Shaping an antibody against a BrnT family toxin

The target is a bacterial toxin of the BrnT family. The site addressed here spans several strands, their neighbouring loops and a helix near the end of the chain.

Target sequence: MQFSSFQWDAGNWPKCGAHGLTKQEIEAVFHAGPGIAPDLKHSASEIRQIAVGRASNGRPVFIAFVLRRIDRMILVRPVSARYMHAKEAKRYETQSSNS

Starting antibody Fv: VH: EVQLVQSGAEVKKPGESLKISCKGSGYNFANYHIGWVRQMPGKGLEWMGIIDPFDSATRYSPSFQGQVTISADKSITTAYLQWSSLKASDTAMYYCARIQFSLLSARIDLWGQGTLVTVSS VL: DIVMTQTPLSSPVTLGQPASISCRSSQSLDVLELNNQLSWLQQRPGQPPRLLIYEASKRFSGVPDRFSGSGAGTDFTLKISRVEAEDVGVYYCMQLKQLLYTFGGGTKVEIK

Structure prediction before any mutation:
Amino acid sequence: MQFSSFQWDAGNWPKCGAHGLTKQEIEAVFHAGPGIAPDLKHSASEIRQIAVGRASNGRPVFIAFVLRRIDRMILVRPVSARYMHAKEAKRYETQSSNS
Amino acid sequence: EVQLVQSGAEVKKPGESLKISCKGSGYNFANYHIGWVRQMPGKGLEWMGIIDPFDSATRYSPSFQGQVTISADKSITTAYLQWSSLKASDTAMYYCARIQFSLLSARIDLWGQGTLVTVSS
Amino acid sequence: DIVMTQTPLSSPVTLGQPASISCRSSQSLDVLELNNQLSWLQQRPGQPPRLLIYEASKRFSGVPDRFSGSGAGTDFTLKISRVEAEDVGVYYCMQLKQLLYTFGGGTKVEIK
């Protein structure tokens, strides 16, 4: 599925960058074709999803996001983002090589 | 072959523990979620819960919360469904299912063959 | 919870004739006015379920074109244009819009 662009405003930025990722790094993950799944750990009224992939510096990341429709555009709205910690990153690297 | 292969049929008595397995092969196991579905004899399908094998995050249907444990061991590409104390009402066919997610969509694109669990005194 | 209601419970059909199965959801299954998160499954006697239709109307790989899905919002239909002997079984609708995922009660298709 294609998306049009990203939605950033005071509601999600700088909060989404609290763990050190920049907007550019977060956006790069989505452009690289990340793994997509529902956010099993978070319960909210708006449906949240998780993107898993690599930031532009090659480090694996988790990004929680929602989708918004504005007119004919589908926007990705990141809500939190973090690098995987060492154990998660090791698992991610191992599982990626098995495909 | 891309497949989900479940452990064999079980005949158990009430109060016994049981752990059944669902082994994924031919694909990157950690990239897909695994769901568990119950089908009681002569009845329809019931969603039990889901696991992300990557980080072991789970979510259970309310009627199964606290009744079963869903887990995964991604080093052997296997998901599990487990009871600490079986009841006769646990007699059913249990299926594992692979869920494919995309940006706006989900679908179950692969089913295990099922594991029949019979619990009788 | 999104409740899925299927009708009819049983659909005896003459071989070669069409069959139609209805599924209604307690909430809209529409996502962003782009697609509906409704799947149709077939369970032949003694077999696990298999996917027939996803996103309300998309046939899964290998599914014959006599199976078609339609509908939007809360009202969905599975049609079999010409029922064959191999189509005997139970058909379920299933919503995948939100966890908890839920199934309809099933519709048994049989040859009369």

All structures and binding outcomes here are computed, and none has been tested experimentally. Binder residues are marked heavy or light and numbered sequentially along each chain; unmarked residues belong to the target.

Problem: Heavy Asn31 has no steady contact, while heavy His33 rests on Pro38 and Leu40. Would passing over heavy p.Asn31Met + p.His33Asn mean missing a better binder?

Solution: Yes, predicted binding improves, and this becomes the running best. Heavy Met31 reaches Tyr92, while heavy Asn33 only grazes the target. The new nonpolar contact may outweigh the lost packing.

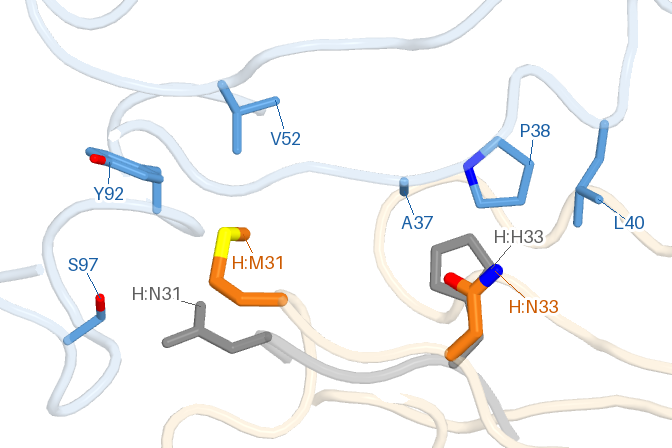
Heavy p.Asn31Met + p.His33Asn near Pro38, Leu40 and Tyr92, with old side chains gray, new ones orange and target residues blue. Here and below, any dashes link polar atoms that lie close in one sampled model; the text counts only contacts that most of the models share.

Problem: Heavy Ser102 brushes Ile36 and Gln49, and light Val31 has no regular partner. How does heavy p.Ser102Thr + light p.Val31Tyr affect the bound state?

Solution: The modelled complex is stabilised, and both edits carry forward. Heavy Thr102 remains peripheral, but light Tyr31 meets Leu67, suggesting that its ring covers exposed hydrophobic surface.

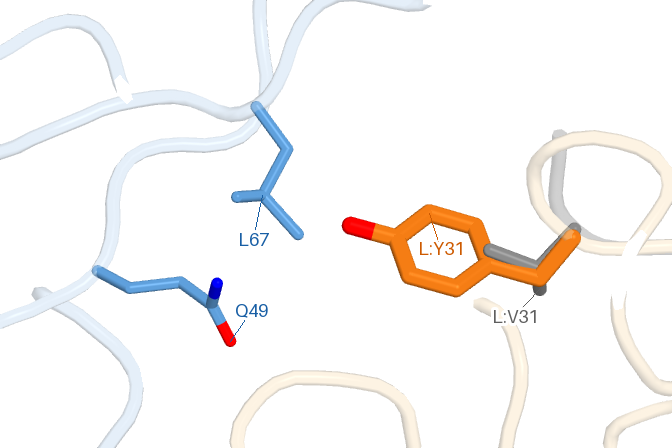
Light p.Val31Tyr beside target Gln49 and Leu67.

Problem: Heavy Leu103 sits against Phe3, Phe65 and Leu67. Light Tyr31 and light Leu32 share Leu67, the latter also touching Ile74 and Arg69. Could heavy p.Leu103Thr + light p.Tyr31His + light p.Leu32Met cost some grip?

Solution: Yes, the predicted grip loosens, so the running best stands. Light Met32 preserves its contacts, but heavy Thr103 trades Phe3 and Leu67 for Met1 and Ile36, and light His31 scarcely reaches Leu67. Smaller, more polar residues probably cover this greasy patch poorly.

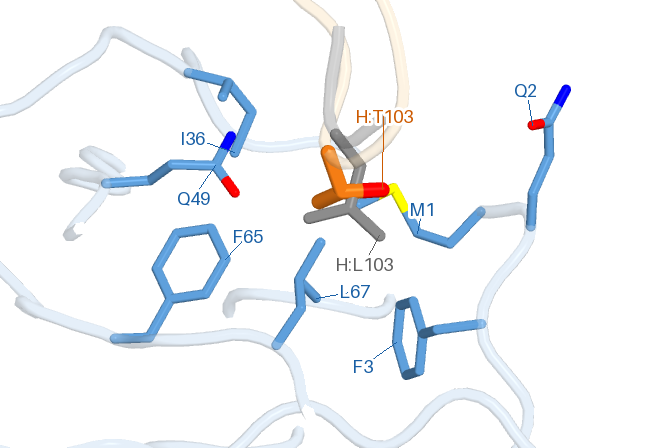
Heavy p.Leu103Thr among target Phe3, Ile36, Phe65 and Leu67.

Problem: Heavy Ile50 leans on Leu40, which heavy Ile51 only skims. Is heavy p.Ile50Ala + p.Ile51Trp worth keeping?

Solution: No, the prediction is far worse, with no reliable bound arrangement. There are no contacts to interpret, though a bulky tryptophan might distort the base of this binding loop.

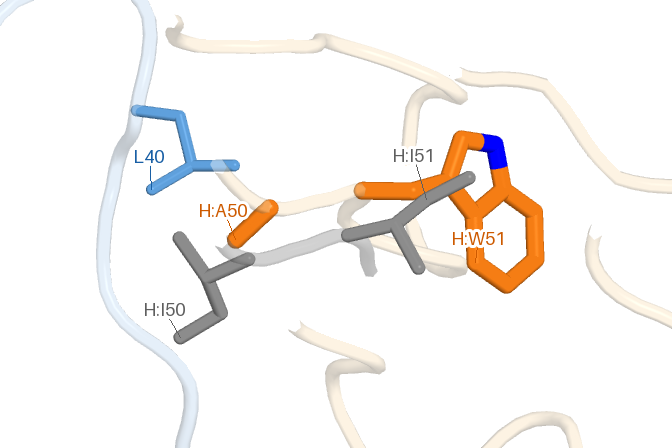
Heavy p.Ile50Ala + p.Ile51Trp near target Leu40.

Problem: Heavy Phe54 nestles among Phe62, Met84, Glu88 and Tyr92, while heavy Thr102 grazes Ile36 and Gln49. What does heavy p.Phe54Arg + p.Thr102Trp do to the complex?

Solution: It is strongly destabilised in the model, and the pair is dropped. Heavy Arg54 contacts just Val52 and Phe62, and heavy Trp102 gains nothing. Putting a charge in a largely hydrophobic pocket is a plausible cost.

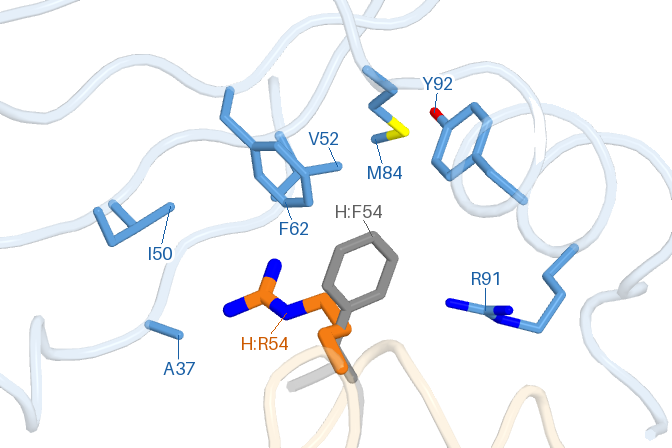
Heavy p.Phe54Arg with target Val52, Phe62, Met84 and Tyr92.

Problem: Heavy Phe101 lies along Ile36, Ala37 and Pro38, and light Glu33 forms a salt bridge with Arg69. Could heavy p.Phe101Leu + light p.Glu33Asp weaken the hold?

Solution: Yes, the computed hold weakens sharply, and neither edit stays. Both positions keep their partners, although heavy Leu103 loses its backbone hydrogen bond to Gln49. The contacts hardly explain so large a decline.

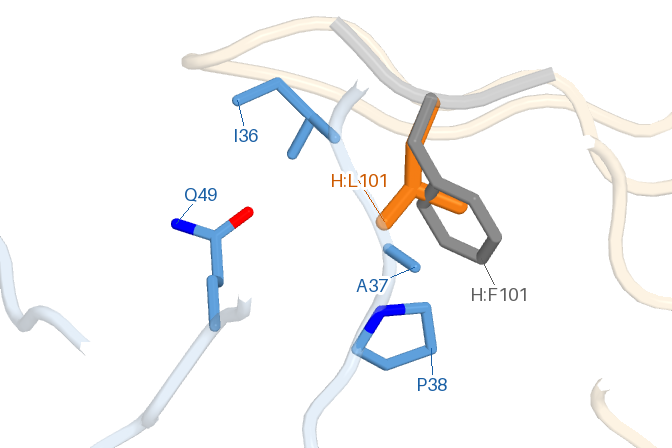
Heavy p.Phe101Leu against target Ile36, Ala37 and Pro38.

Problem: Heavy Ile50 touches Leu40, heavy Ala57 touches Leu40 and Lys41, and light Tyr31 covers Leu67. Would dropping heavy p.Ile50Pro + heavy p.Ala57Val + light p.Tyr31Leu forfeit an improvement?

Solution: No, drop them; predicted binding declines. The heavy positions keep their packing, but light Leu31 loses Leu67. Heavy Asp55 loses its salt bridge and heavy Arg59 exchanges some hydrogen bonds, perhaps because proline shifts the loop.

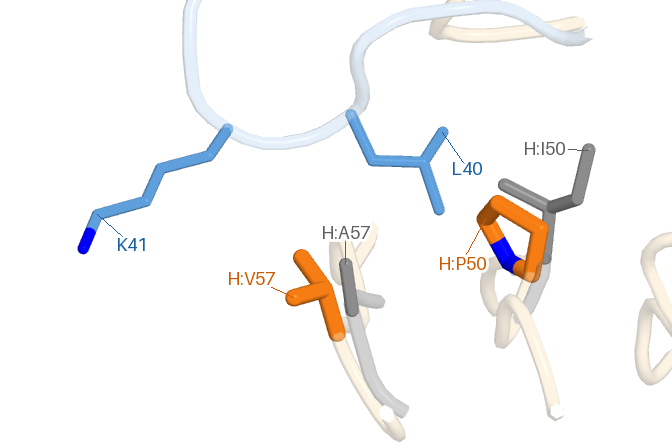
Heavy p.Ile50Pro + p.Ala57Val beside target Leu40 and Lys41.

Problem: Heavy Arg59 hydrogen-bonds to the backbone of Asp39, Leu40 and His42. Light Leu32 touches Leu67 and Ile74, with a backbone hydrogen bond to Arg69. How does the bound state respond to heavy p.Arg59Asn + light p.Leu32Trp?

Solution: It is predicted to be less stable, so both are set aside. Heavy Asn59 loses the hydrogen bonds, probably for lack of reach. Light Trp32 spreads onto Arg68 and Arg69 but gives up its backbone bond.

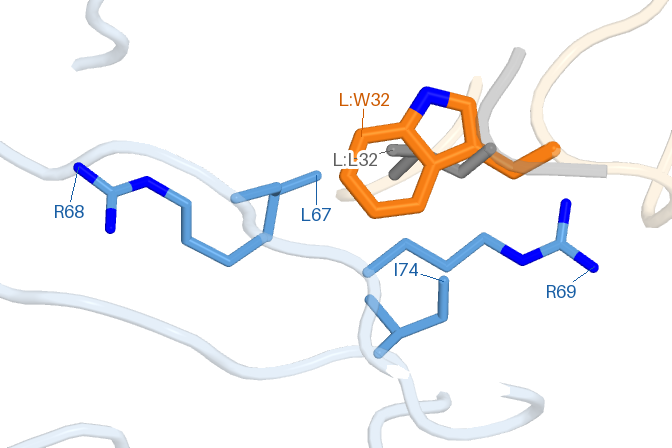
Light p.Leu32Trp with target Leu67, Arg68, Arg69 and Ile74.

Problem: Heavy Asp52 skims Ala37 and Leu40, while heavy Phe101 covers Ile36 through Pro38. Could heavy p.Asp52Phe + p.Phe101Asp loosen the grip?

Solution: No, the modelled grip is about the same, and the running best is unchanged. Heavy Asp101 loses Pro38, but heavy Asn33 picks it up and heavy Phe52 settles on Ala37. These changes may offset each other.

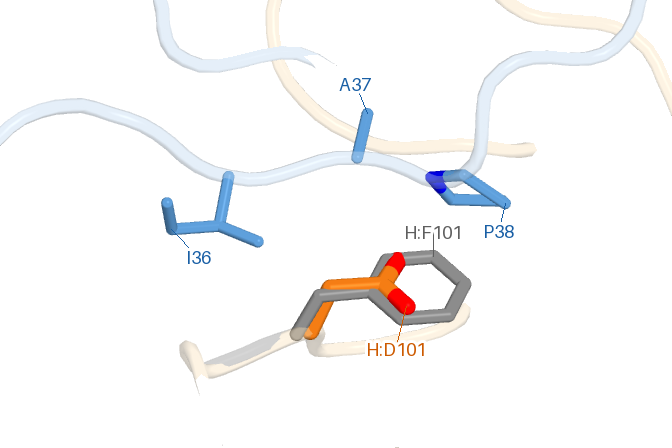
Heavy p.Phe101Asp alongside target Ile36, Ala37 and Pro38.

Problem: Heavy Met31 contacts Val52 and Tyr92, heavy Arg59 holds the Leu40 loop, and light Glu33 pairs with Arg69. Does heavy p.Met31Asp + heavy p.Arg59Leu + light p.Glu33Trp deserve a place?

Solution: No, expected binding is far worse, and the antibody cannot be placed with confidence. Giving up nonpolar packing, hydrogen-bond donors and a charge pair together is probably too much.

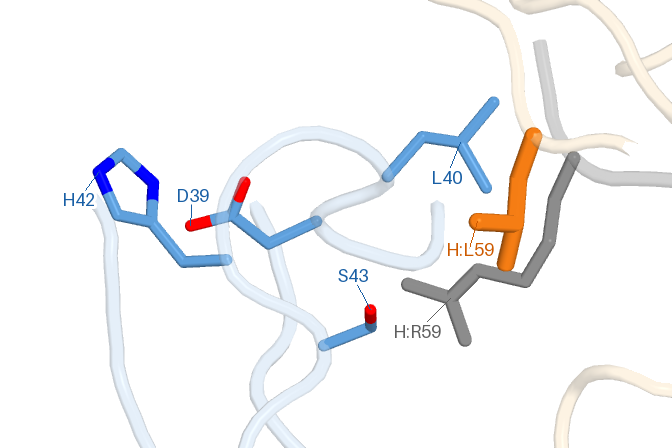
Heavy p.Arg59Leu near target Asp39, Leu40 and His42.

Problem: Heavy Asn28 bonds to the backbone of Gln95, heavy Ala30 brushes that residue, and light Leu34 touches Ile74. What is the impact of heavy p.Asn28Ser + heavy p.Ala30Ile + light p.Leu34Val?

Solution: The computed bound state is stabilised, giving a new running best. Heavy Ser28 bonds to the backbone of Gln95 and Ser96, heavy Ile30 lies against Arg91 and Gln95, and light Val34 retains Ile74. A closer fit along the helix likely helps.

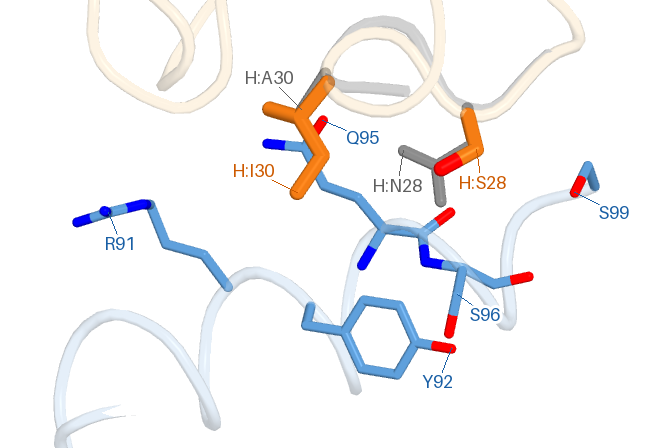
Heavy p.Asn28Ser + p.Ala30Ile by target Arg91, Gln95 and Ser96.

Problem: Heavy Ile30 meets the helix, heavy Arg59 the Leu40 loop, and light Leu32 the patch at Leu67 and Ile74. Could heavy p.Ile30His + heavy p.Arg59Trp + light p.Leu32Glu cost the binder its grip?

Solution: Yes, the predicted grip is much weaker, no dependable complex emerges, and the edits are discarded. Lost hydrogen bonds or a charge against hydrophobic surface could each contribute.

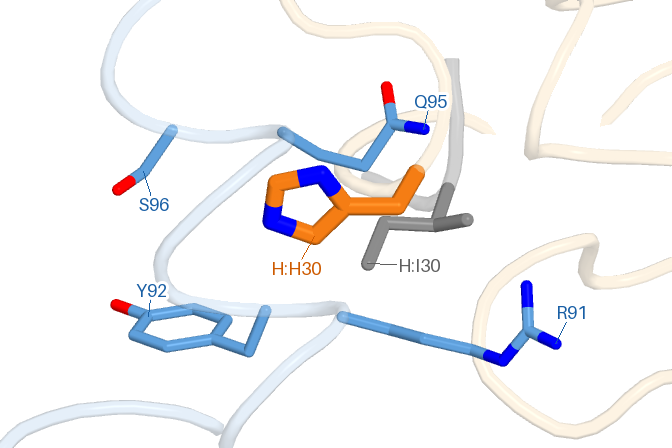
Heavy p.Ile30His near target Arg91 and Gln95.

Problem: Heavy Ser28 bonds to Gln95 and Ser96, while heavy Ile30 rests on Arg91 and Gln95. Would skipping heavy p.Ser28Phe + p.Ile30Ala mean missing a better binder?

Solution: No, skip it; modelled binding declines. Heavy Phe28 touches the same residues, but its ring cannot replace the hydroxyl's hydrogen bonds. Heavy Ala30 gains a backbone bond to Gln95 yet loses its packing, apparently a poor exchange overall.

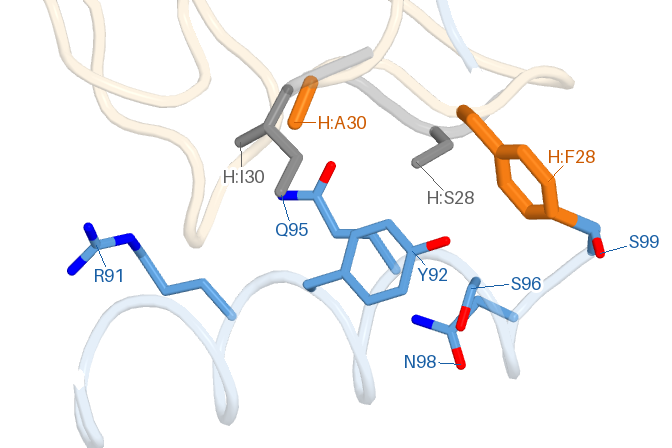
Heavy p.Ser28Phe + p.Ile30Ala with target Arg91, Gln95 and Ser96.

Problem: Heavy Ile51 grazes Leu40, light Glu33 pairs with Arg69, and light Leu99 contacts Pro38 and Leu40. How does heavy p.Ile51Tyr + light p.Glu33Ala + light p.Leu99Asp affect the complex?

Solution: It is greatly destabilised in the prediction, its geometry is uncertain, and nothing carries forward. An aromatic at heavy position 51 is again suspect, but so are the missing charge pair and an aspartate facing nonpolar residues.

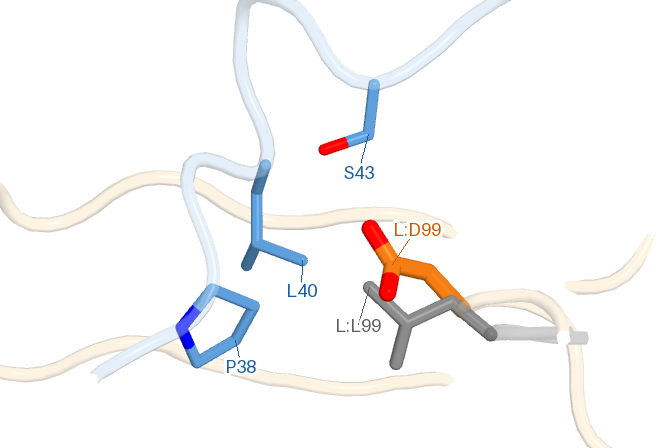
Light p.Leu99Asp beside target Pro38, Leu40 and Ser43.

Problem: Heavy Phe54 touches Phe62, Met84 and Glu88, whereas heavy Ile108 and light Leu100 have no lasting contacts. Could heavy p.Phe54Leu + heavy p.Ile108Val + light p.Leu100Pro weaken the hold?

Solution: No, the expected hold is about as before, and the running best stays. Heavy Leu54 meets Val52 and Phe62 and makes a backbone bond to Arg91, suggesting the pocket accepts another hydrophobic residue.

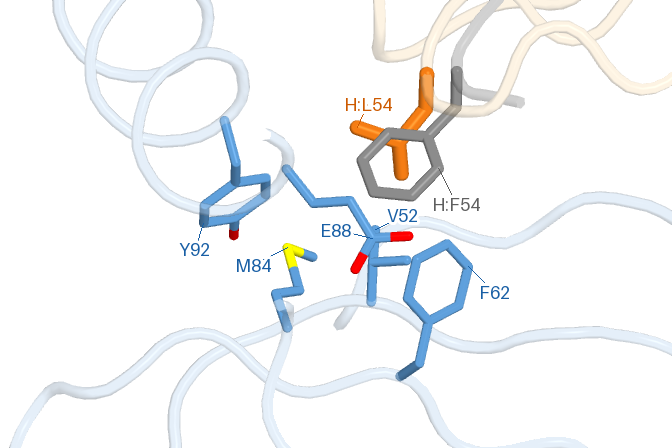
Heavy p.Phe54Leu among target Val52, Phe62 and Met84.

Problem: Heavy Asn33 skims Ala37, Pro38 and Leu40, heavy Asp55 forms a salt bridge with Lys41, and heavy Ile108 has no steady partner. Would leaving out heavy p.Asn33Thr + p.Asp55Ile + p.Ile108Val forfeit an improvement?

Solution: Yes, this design is predicted to bind better and becomes the running best. Heavy Ile55 swaps the salt bridge for contact with Phe62, while the other edited residues touch little or nothing. Heavy Phe54 adds packing against Arg91 and Tyr92, and the charge of heavy Lys74 no longer crowds Arg91. Better nonpolar burial may outweigh the lost ion pair.

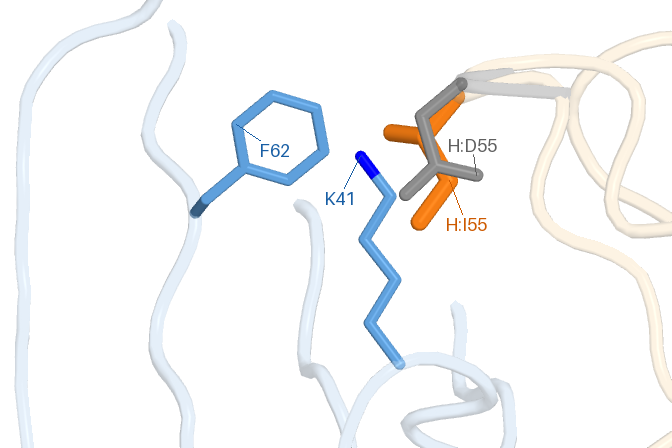
Heavy p.Asp55Ile with target Lys41 and Phe62.

Problem: Heavy Phe101 covers Ile36 through Pro38, and heavy Leu103 contacts Phe3, Phe65 and Leu67. What does heavy p.Phe101Trp + p.Leu103Asn do to the bound state?

Solution: The model shows a large destabilisation, so the pair is dropped. Heavy Trp101 adds Ile47 and a hydrogen bond to Gln49, while heavy Asn103 bonds to the Gln2 backbone but leaves Phe3 and Phe65. The new polar bonds seemingly cannot repay the lost hydrophobic contact.

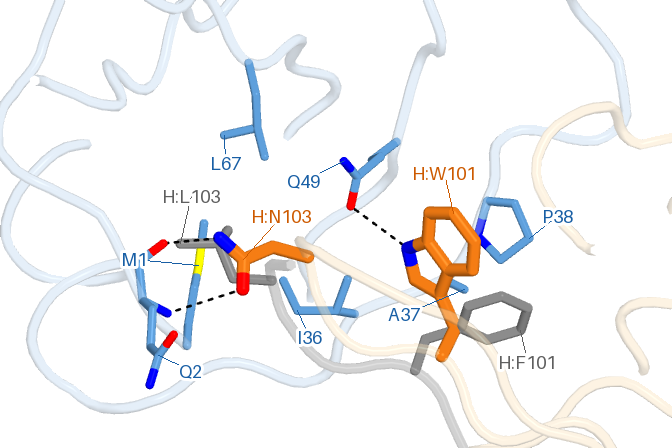
Heavy p.Phe101Trp + p.Leu103Asn near target Gln2, Pro38, Gln49 and Leu67.

The best design overall is heavy p.Asn28Ser + p.Ala30Ile + p.Asn31Met + p.His33Thr + p.Asp55Ile + p.Ser102Thr + p.Ile108Val, with light p.Val31Tyr + p.Leu34Val. It is predicted to bind far better than the start, through a confidently modelled interface.

Final sequence: VH: EVQLVQSGAEVKKPGESLKISCKGSGYSFIMYTIGWVRQMPGKGLEWMGIIDPFISATRYSPSFQGQVTISADKSITTAYLQWSSLKASDTAMYYCARIQFTLLSARVDLWGQGTLVTVSS VL: DIVMTQTPLSSPVTLGQPASISCRSSQSLDYLEVNNQLSWLQQRPGQPPRLLIYEASKRFSGVPDRFSGSGAGTDFTLKISRVEAEDVGVYYCMQLKQLLYTFGGGTKVEIK

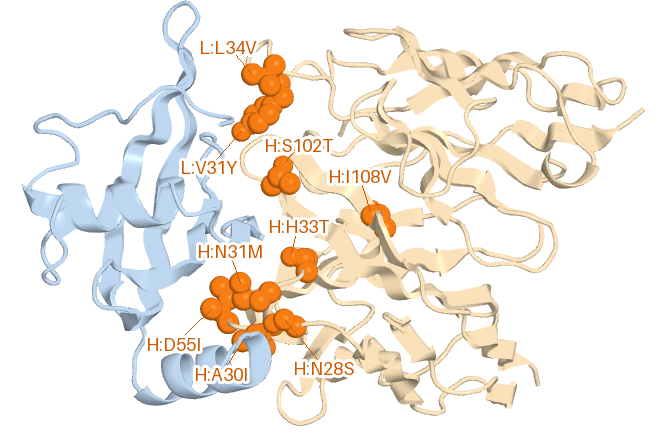
The final complex, with the target pale blue, the binder pale orange and side chains that differ from the start as orange spheres.

The predictions favour broad hydrophobic coverage, although edits always came in groups and no single one is isolated. That means nonpolar residues at heavy 30 and 31 against the helix, at heavy 54 and 55 around Phe62, and at heavy 50 and light 99 near Pro38 and Leu40. Heavy Leu103, light Tyr31 and light Leu32 suit the patch around Leu67. Heavy Phe101 covers Ile36 through Pro38, though its replacements give mixed evidence.

They also favour a few polar anchors: a small hydrogen-bonding residue at heavy 28, arginine at heavy 59 to reach the target's backbone, and glutamate at light 33 opposite Arg69. They argue against removing those anchors, placing bulky aromatics at heavy 51, making heavy 103 polar, or putting a charge at heavy 54, light 32 or light 99.